# Mutating a nanobody against a Salmonella GntR-type domain

A lone arginine stands out on this binding site, projecting from a helix beside a patch of hydrophobic side chains. It belongs to the GntR-type helix-turn-helix domain of a putative transcriptional regulator of 2-aminoethylphosphonate degradation operons from Salmonella typhimurium.

Target sequence: IPQYLLIKAQLQARIQSGALKSGDKLPSERELCAIFNTTRITIRESLAQLESSGLIWRADRRGWFVTPE

Starting nanobody: QVQLQESGGGLVQPGGSLRLSCAASGFSLVFYPVSWVRQAPGEGREWVSGISAINDVTDYADSVKGRFTIARDNVKNTLYLLMDSLKSDDTAVYYCAKLVAGENGRDLDDVDSWGQGTQVTVSS

Folding the sequences together gives this model.
Amino acid sequence: IPQYLLIKAQLQARIQSGALKSGDKLPSERELCAIFNTTRITIRESLAQLESSGLIWRADRRGWFVTPE
Amino acid sequence: QVQLQESGGGLVQPGGSLRLSCAASGFSLVFYPVSWVRQAPGEGREWVSGISAINDVTDYADSVKGRFTIARDNVKNTLYLLMDSLKSDDTAVYYCAKLVAGENGRDLDDVDSWGQGTQVTVSS
């Protein structure tokens, strides 16, 4: 299973459980690389999948946020 | 703005129990290693216990192992320290500490944010 899908699933589970709440800011891409011990390309792909699903959105130059309910 | 606020300290007799809480705001506890660190009067800061980002792997200083339990409630965004079998040597100010992402060590140089601390006093 590609690593980006595993990371996507972990982040999605945290949103669904309430551990990441509507409007919460995700760690930066650099921090996510350190958290998951992976590459920037892998993190970007995971985030793109979550964005495509409507679960997160990107505030220009401010980072990634959980979509408001 | 990252903010950590400890509570639950107090005066207890030896053998007693306390539960410390650390309410976090400005960041989600699930993504960062977080620790309890204590400072006895006239001493340096001593790492007590930590819990890893994501996977909730816990670790304890030998001096508290078996007596203290660290827990994280990601929904409430709160870190806990359950202290049992307290001894006079546990008297200290207890701090909640957020570590930089990707670190999980006992090295206090990895702390990027501290709480204000809560006093625990164990005396007969």
């Amino acid at each position: 299973i590609p690593q980006y899908l595993l990371i996507k699933a972990q982040l999605q589970a945290r949103i669904q459980s309430g551990a990441l709440k509507s409007g919460d800011k995700l760690p930066s891409e650099r921090e996510l690389c350190a958290i998951f011990n992976t590459t920037r390309i892998t993190i970007r792909e995971s985030l793109a999948q979550l964005e495509s699903s409507g679960l997160i959105w990107r505030a220009d130059r401010r980072g990634w946020f959980v979509t408001p309910e | 703005q990252v903010q950590l606020q400890e509570s639950g300290g107090g005066l207890v007799q030896p053998g007693g129990s306390l539960r410390l809480s650390c309410a976090a705001s400005g960041f989600s506890l699930v993504f960062y290693p977080v620790s309890w660190v204590r400072q006895a009067p006239g001493e340096g800061r001593e790492w007590v216990s930590g819990i890893s980002a994501i996977n909730d792997v816990t670790d304890y200083a030998d001096s508290v192992k078996g007596r203290f339990t660290i827990a994280r409630d990601n929904v409430k965004n709160t870190l806990y320290l359950l202290m049992d079998s307290l001894k006079s040597d546990d008297t200290a100010v207890y701090y909640c500490a957020k570590l930089v992402a990707g670190e999980n060590g006992r090295d206090l140089d990895d702390v990027d944010s501290w709480g204000q601390g809560t006093q625990v006093t164990v005396s007969s």

All structures and binding effects here are computed predictions, not measurements. Residues are numbered sequentially along each chain, not by an antibody scheme. Every mutation is in the binder, and each variant is compared with the parent sequence, the best design up to that point.

## 1. Phe31Met and Tyr32Arg

Are Phe31Met and Tyr32Arg likely to make the binder stickier toward the target?

Result: No, it is predicted to be far less sticky. In the parent's CDR1 loop, Phe31 nestles among target Leu11, Leu20, Pro27 and Ile35, while Tyr32 lies against target Glu31 and hydrogen bonds to it. The variant has no reliable bound arrangement. Flexible chains may be poor substitutes for these rings, even when arginine offers a charge complementary to the glutamate.

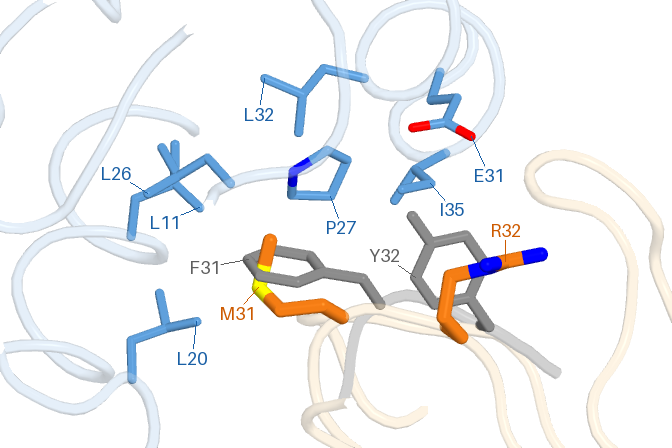
Phe31Met and Tyr32Arg near target Leu11, Leu20, Pro27, Glu31 and Ile35, with old side chains gray, new ones orange and target residues blue. Dashes in these pictures mark polar contacts in a single prediction; the discussion ignores those that don't recur across predictions.

## 2. Ser28Tyr and Tyr32His

Would you expect Ser28Tyr and Tyr32His to help this binder engage the target?

Result: No, they are predicted to hinder engagement severely. The parent's Ser28, in CDR1, only grazes target Ala19, Leu20 and Asp24. Tyrosine may be too bulky there, and the shorter His32 may miss target Glu31, but the modelled complex is too uncertain to tell.

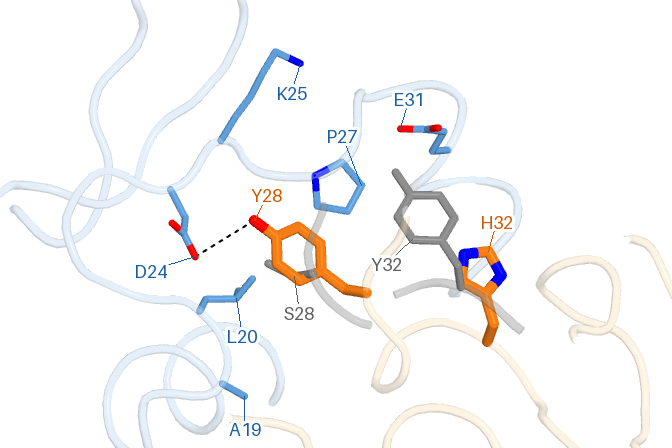
Ser28Tyr and Tyr32His near target Ala19, Leu20, Asp24 and Glu31.

## 3. Ser28Thr, Ile54Leu and Leu99Ala

Statement: Ser28Thr, Ile54Leu and Leu99Ala would impair recognition of the target. True?

Result: True, predicted recognition is greatly impaired. In the parent, CDR2 residue Ile54 rests on target Ile35 and Phe36 and makes a backbone hydrogen bond to target Arg14. Binder Ser28 is peripheral, and Leu99 in CDR3 has no lasting target contact, though it might support the loop. With no dependable placement for the variant, the loss cannot be assigned to one mutation.

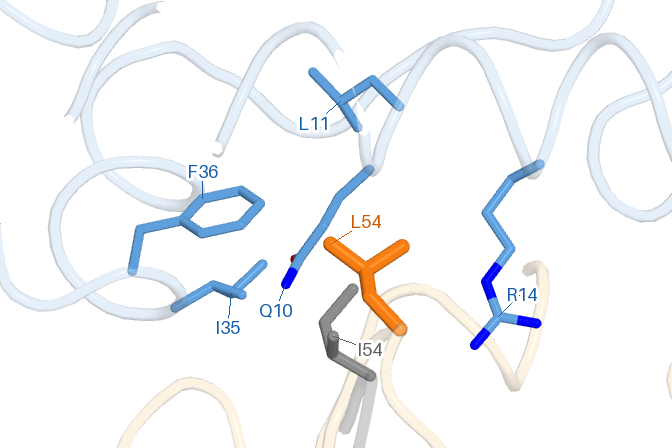
Ile54Leu near target Arg14, Ile35 and Phe36.

## 4. Ser28Ile, Tyr32Lys and Ile54Asp

I'm worried Ser28Ile, Tyr32Lys and Ile54Asp might wreck binding. Should I be?

Result: Yes, binding is predicted to worsen sharply, and no convincing complex emerges. The binder gains bulk at position 28, loses the ring that meets target Glu31, and acquires a charge where it faces target Ile35 and Phe36. Burying aspartate against hydrophobic groups is usually costly, but any of these changes could contribute.

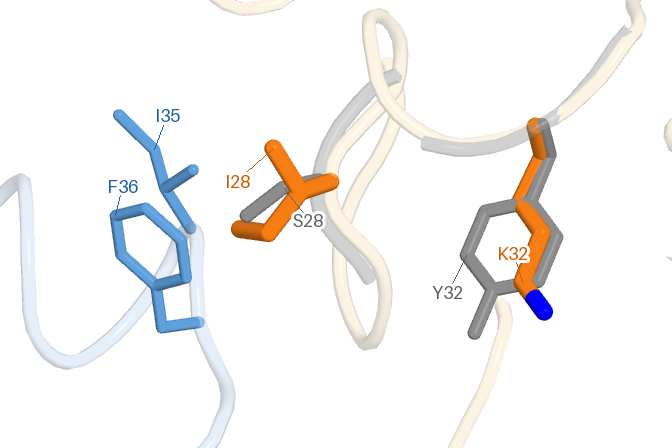
Ser28Ile and Tyr32Lys with target Ile35 and Phe36, the old binder superimposed on the new pose.

## 5. Val30Asp

Would the Val30Asp variant bind the target better or worse than the parent sequence?

Result: Better, by prediction. Val30 in CDR1 simply leans on target Arg14, whereas aspartate keeps that contact and adds a salt bridge. Binder Phe31 and Ile54 now press against the arginine too, suggesting that the charge pair holds its long side chain within their reach. This variant becomes the parent sequence.

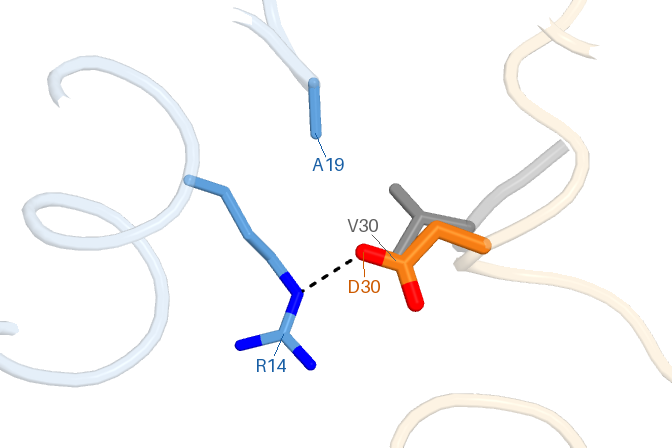
Val30Asp near target Arg14 and Ala19.

## 6. Ile54Met

Is Ile54Met likely to make the binder stickier toward the target?

Result: No, predicted binding is about unchanged. Methionine keeps the contacts with target Arg14, Ile35 and Phe36, including the backbone hydrogen bond, and binder Tyr32 gains a contact with target Pro27. This patch seems to accept more than one hydrophobic shape. The parent sequence stays.

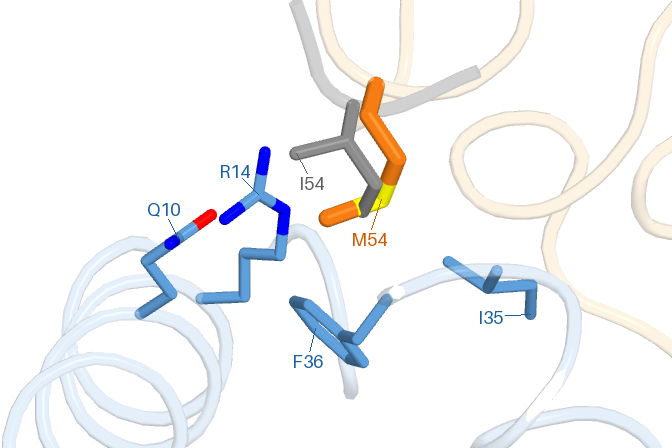
Ile54Met near target Gln10, Arg14, Ile35 and Phe36.

## 7. Val34Met, Ser52Lys and Val57Ile

Would you expect Val34Met, Ser52Lys and Val57Ile to help the binder engage the target?

Result: No, they are expected to hinder engagement. Position 34 in CDR1 and positions 52 and 57 in CDR2 make no persistent target contact before or after. Framework Asn74 regains a contact with target Ala19 seen in the starting design, which does not explain the decline.

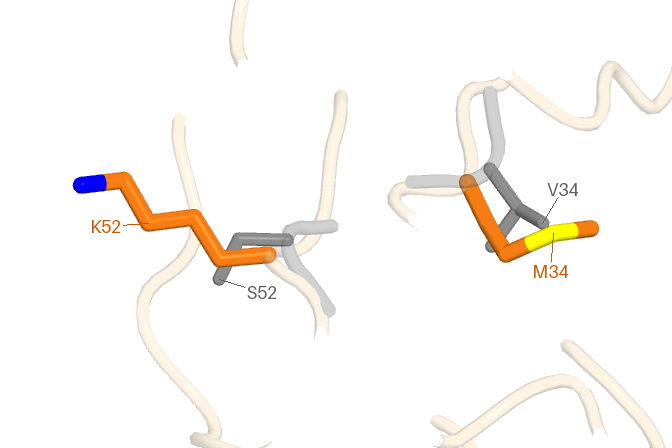
Val34Met and Ser52Lys, with no target residue near enough to draw.

## 8. Val34Met, Ile54Leu and Asp56Gly

Statement: Val34Met, Ile54Leu and Asp56Gly would impair recognition of the target. True?

Result: Not true; recognition is predicted to improve. Binder Leu54 still covers target Ile35 and Phe36 but gives up the packing and backbone hydrogen bond with target Arg14. Binder positions 34 and 56 stay out of steady contact. Glycine might let CDR2 relax, but no mutation can claim the gain alone. Leucine at 54 is evidently tolerable here, which shifts suspicion in variant 3 toward its companions. All three mutations enter the parent sequence.

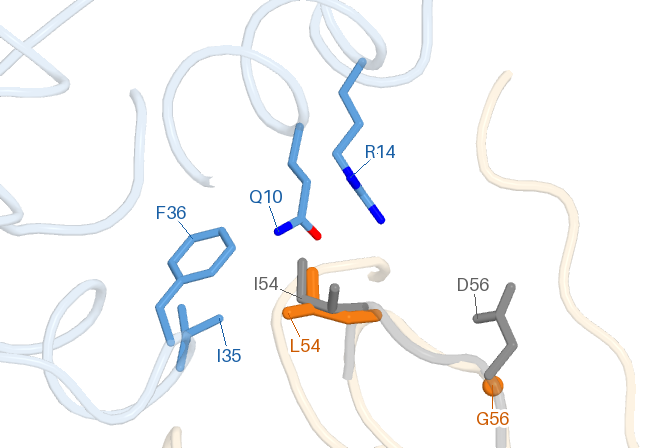
Ile54Leu and Asp56Gly near target Gln10, Arg14, Ile35 and Phe36.

## 9. Asn55Glu and Glu103Lys

I'm worried Asn55Glu and Glu103Lys might wreck binding. Should I be?

Result: No, they are predicted to enhance it. Neither position 55 in CDR2 nor 103 in CDR3 touches the target consistently, before or after. Longer-range electrostatics could be involved, since the site carries both charges, but the contacts offer no explanation. Both mutations are carried forward.

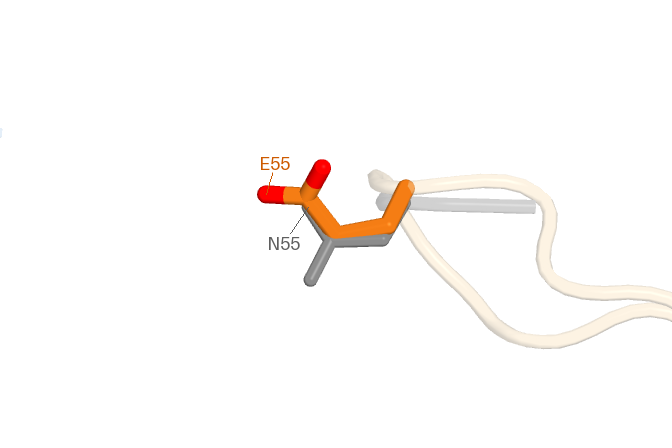
Asn55Glu, with no target residue near enough to draw.

## 10. Ser52Lys, Val100Gly and Asp109Ala

Would a variant with Ser52Lys, Val100Gly and Asp109Ala bind better or worse than the parent sequence?

Result: Neither; predicted binding is about the same. These CDR2 and CDR3 positions lack stable target contacts in both designs. Their effects may be small or may cancel, and the parent sequence stays.

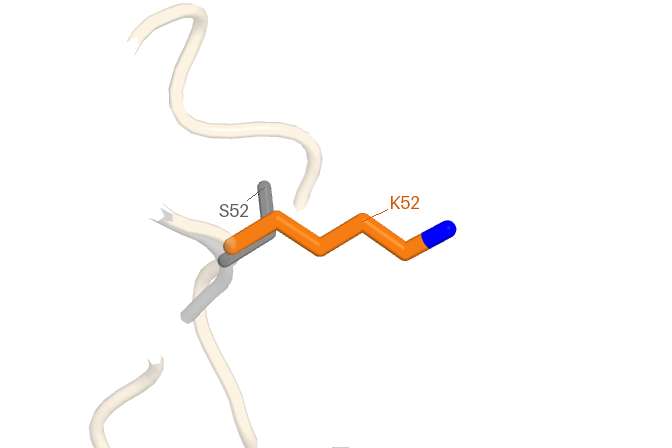
Ser52Lys, with no target residue in drawing range.

## 11. Met34Val, Val100Pro and Asn104Asp

Are Met34Val, Val100Pro and Asn104Asp likely to make the binder stickier?

Result: No, it is predicted to be less sticky. None of the old or new residues holds a target contact, so the cause is probably indirect. Proline may constrain CDR3 awkwardly, Asp104 adds charge to that loop, and restoring valine at 34 may alter the support for CDR1.

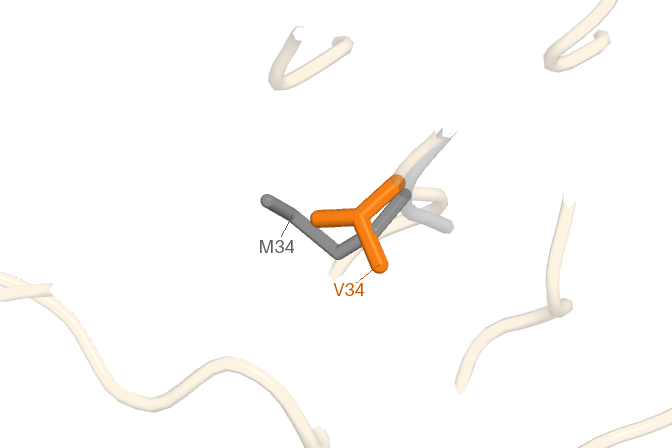
Met34Val, with no target residue close enough to show.

## 12. Asp109Gly

Would you expect Asp109Gly to help the binder engage the target?

Result: No, modelled engagement seems unaffected. Neither residue at this CDR3 position meets the target steadily, and the acidic side chain appears dispensable. The mutation is not kept.

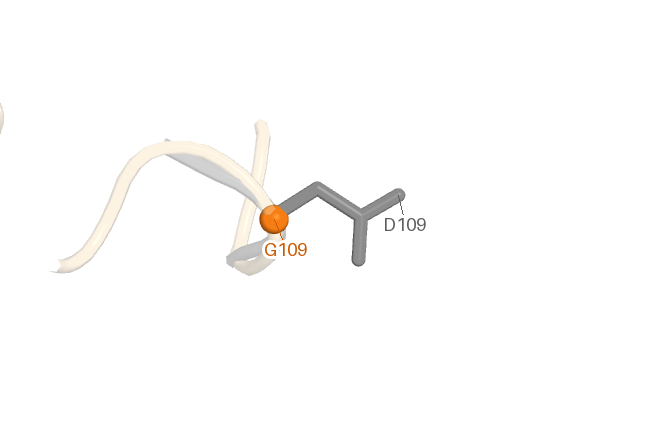
Asp109Gly, with no target residue near enough to draw.

## 13. Phe31Met, Tyr32Lys and Ala101Ile

Statement: Phe31Met, Tyr32Lys and Ala101Ile would impair recognition of the target. True?

Result: True, predicted recognition is far poorer, and the binder cannot be placed with confidence. The Phe31 and Tyr32 rings are lost again. The parent's Ala101, in CDR3, fits against target Glu31 and Ile35, where isoleucine may crowd the helix, though variant 1 suggests that losing the rings could suffice.

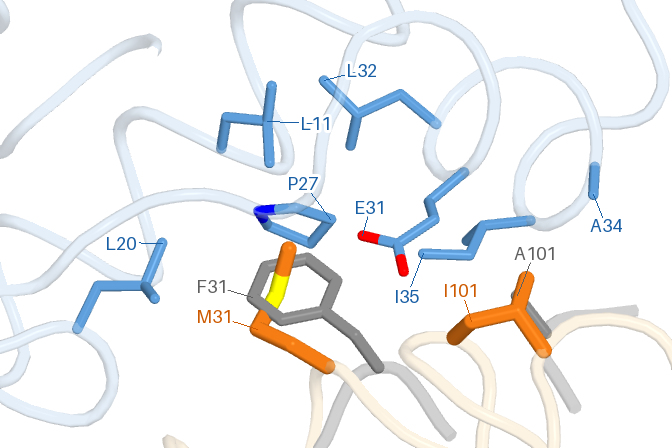
Phe31Met and Ala101Ile near target Leu11, Leu20, Pro27, Glu31 and Ile35.

## 14. Asp30Glu, Ser52Lys and Val100Pro

I'm worried Asp30Glu, Ser52Lys and Val100Pro might wreck binding. Should I be?

Result: Yes, to a degree: binding is predicted to worsen. Binder Glu30 retains the packing and salt bridge with target Arg14, and the other positions remain out of steady contact, so the contacts leave the drop unexplained. Val100Pro also occurs in variant 11, making it a suspect, but glutamate's extra length or the lysine could matter too.

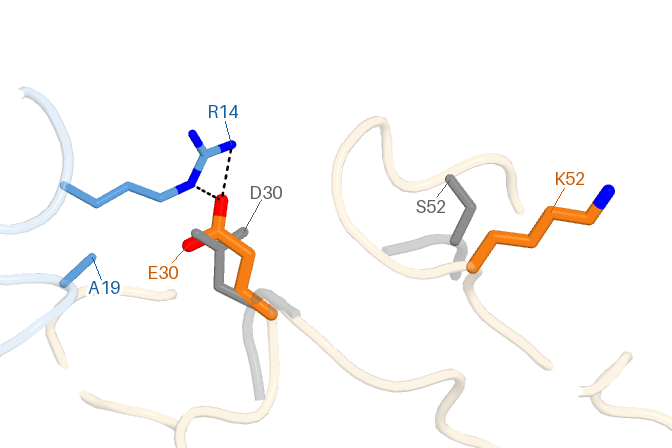
Asp30Glu and Ser52Lys with target Arg14 and Ala19.

## 15. Phe31Leu, Tyr32Asn and Ala101Leu

Would a variant with Phe31Leu, Tyr32Asn and Ala101Leu bind better or worse than the parent sequence?

Result: Far worse, by prediction, with no trustworthy bound structure. Binder Leu31 is still hydrophobic and Asn32 can still hydrogen bond, but they probably lack the rings' reach and flat surfaces. Leu101 also adds bulk where alanine meets target Glu31 and Ile35.

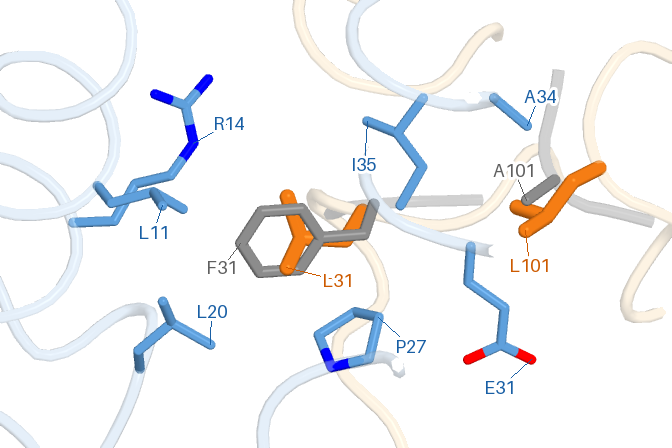
Phe31Leu and Ala101Leu near target Leu11, Arg14, Leu20, Pro27, Glu31 and Ile35.

## 16. Val57Thr and Asp109Gly

Are Val57Thr and Asp109Gly likely to make the binder stickier?

Result: No, predicted binding is essentially unchanged. Threonine resembles valine in shape, and neither this CDR2 position nor position 109 has a lasting target contact in either design. The parent sequence stays.

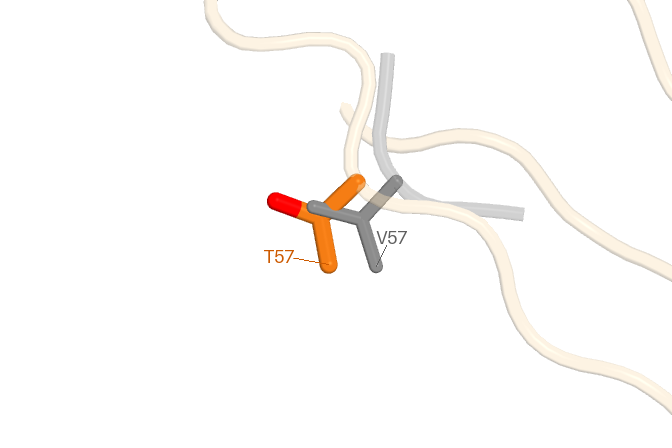
Val57Thr, with no target residue close enough to show.

## What this target wants from a binder

The best design is variant 9, predicted to bind far better than the starting nanobody and modelled with a confident interface. It carries Val30Asp, Val34Met, Ile54Leu, Asn55Glu, Asp56Gly and Glu103Lys.

Final sequence: QVQLQESGGGLVQPGGSLRLSCAASGFSLDFYPMSWVRQAPGEGREWVSGISALEGVTDYADSVKGRFTIARDNVKNTLYLLMDSLKSDDTAVYYCAKLVAGKNGRDLDDVDSWGQGTQVTVSS

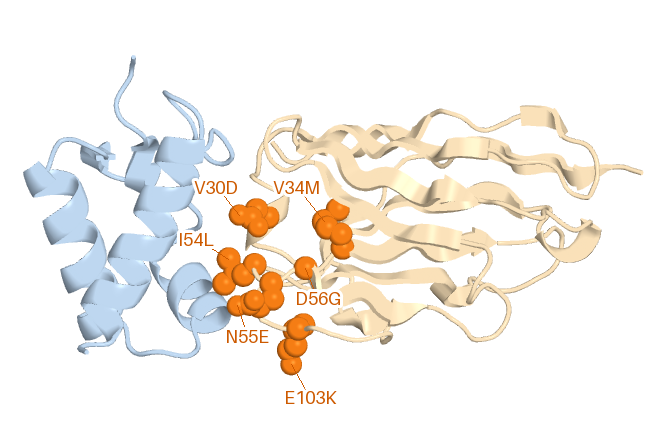
The whole final complex, with the target pale blue, the binder pale orange and side chains that differ from the start as orange spheres.

The predictions favor aspartate at binder position 30 to pair with target Arg14, the only gain traced to a single mutation. Beside it they favor Phe31 against target Leu11, Arg14, Leu20, Pro27 and Ile35, and Tyr32 hydrogen bonded to target Glu31. Binder position 54 suits a hydrophobic chain, whether leucine, isoleucine or methionine, over target Ile35 and Phe36. The binder's small Ala101 sits against target Glu31 and Ile35, while framework Asn74 touches target Ala19 and framework Val75 makes a backbone hydrogen bond to target Lys21.

Outside the contact surface, the predictions favor binder Met34, Gly56, Glu55 and Lys103, though only as parts of combinations. They argue against replacing the rings at 31 and 32, enlarging Ser28 or Ala101, and placing aspartate at 54 or proline at 100, with the caution that each warning rests on variants carrying several mutations.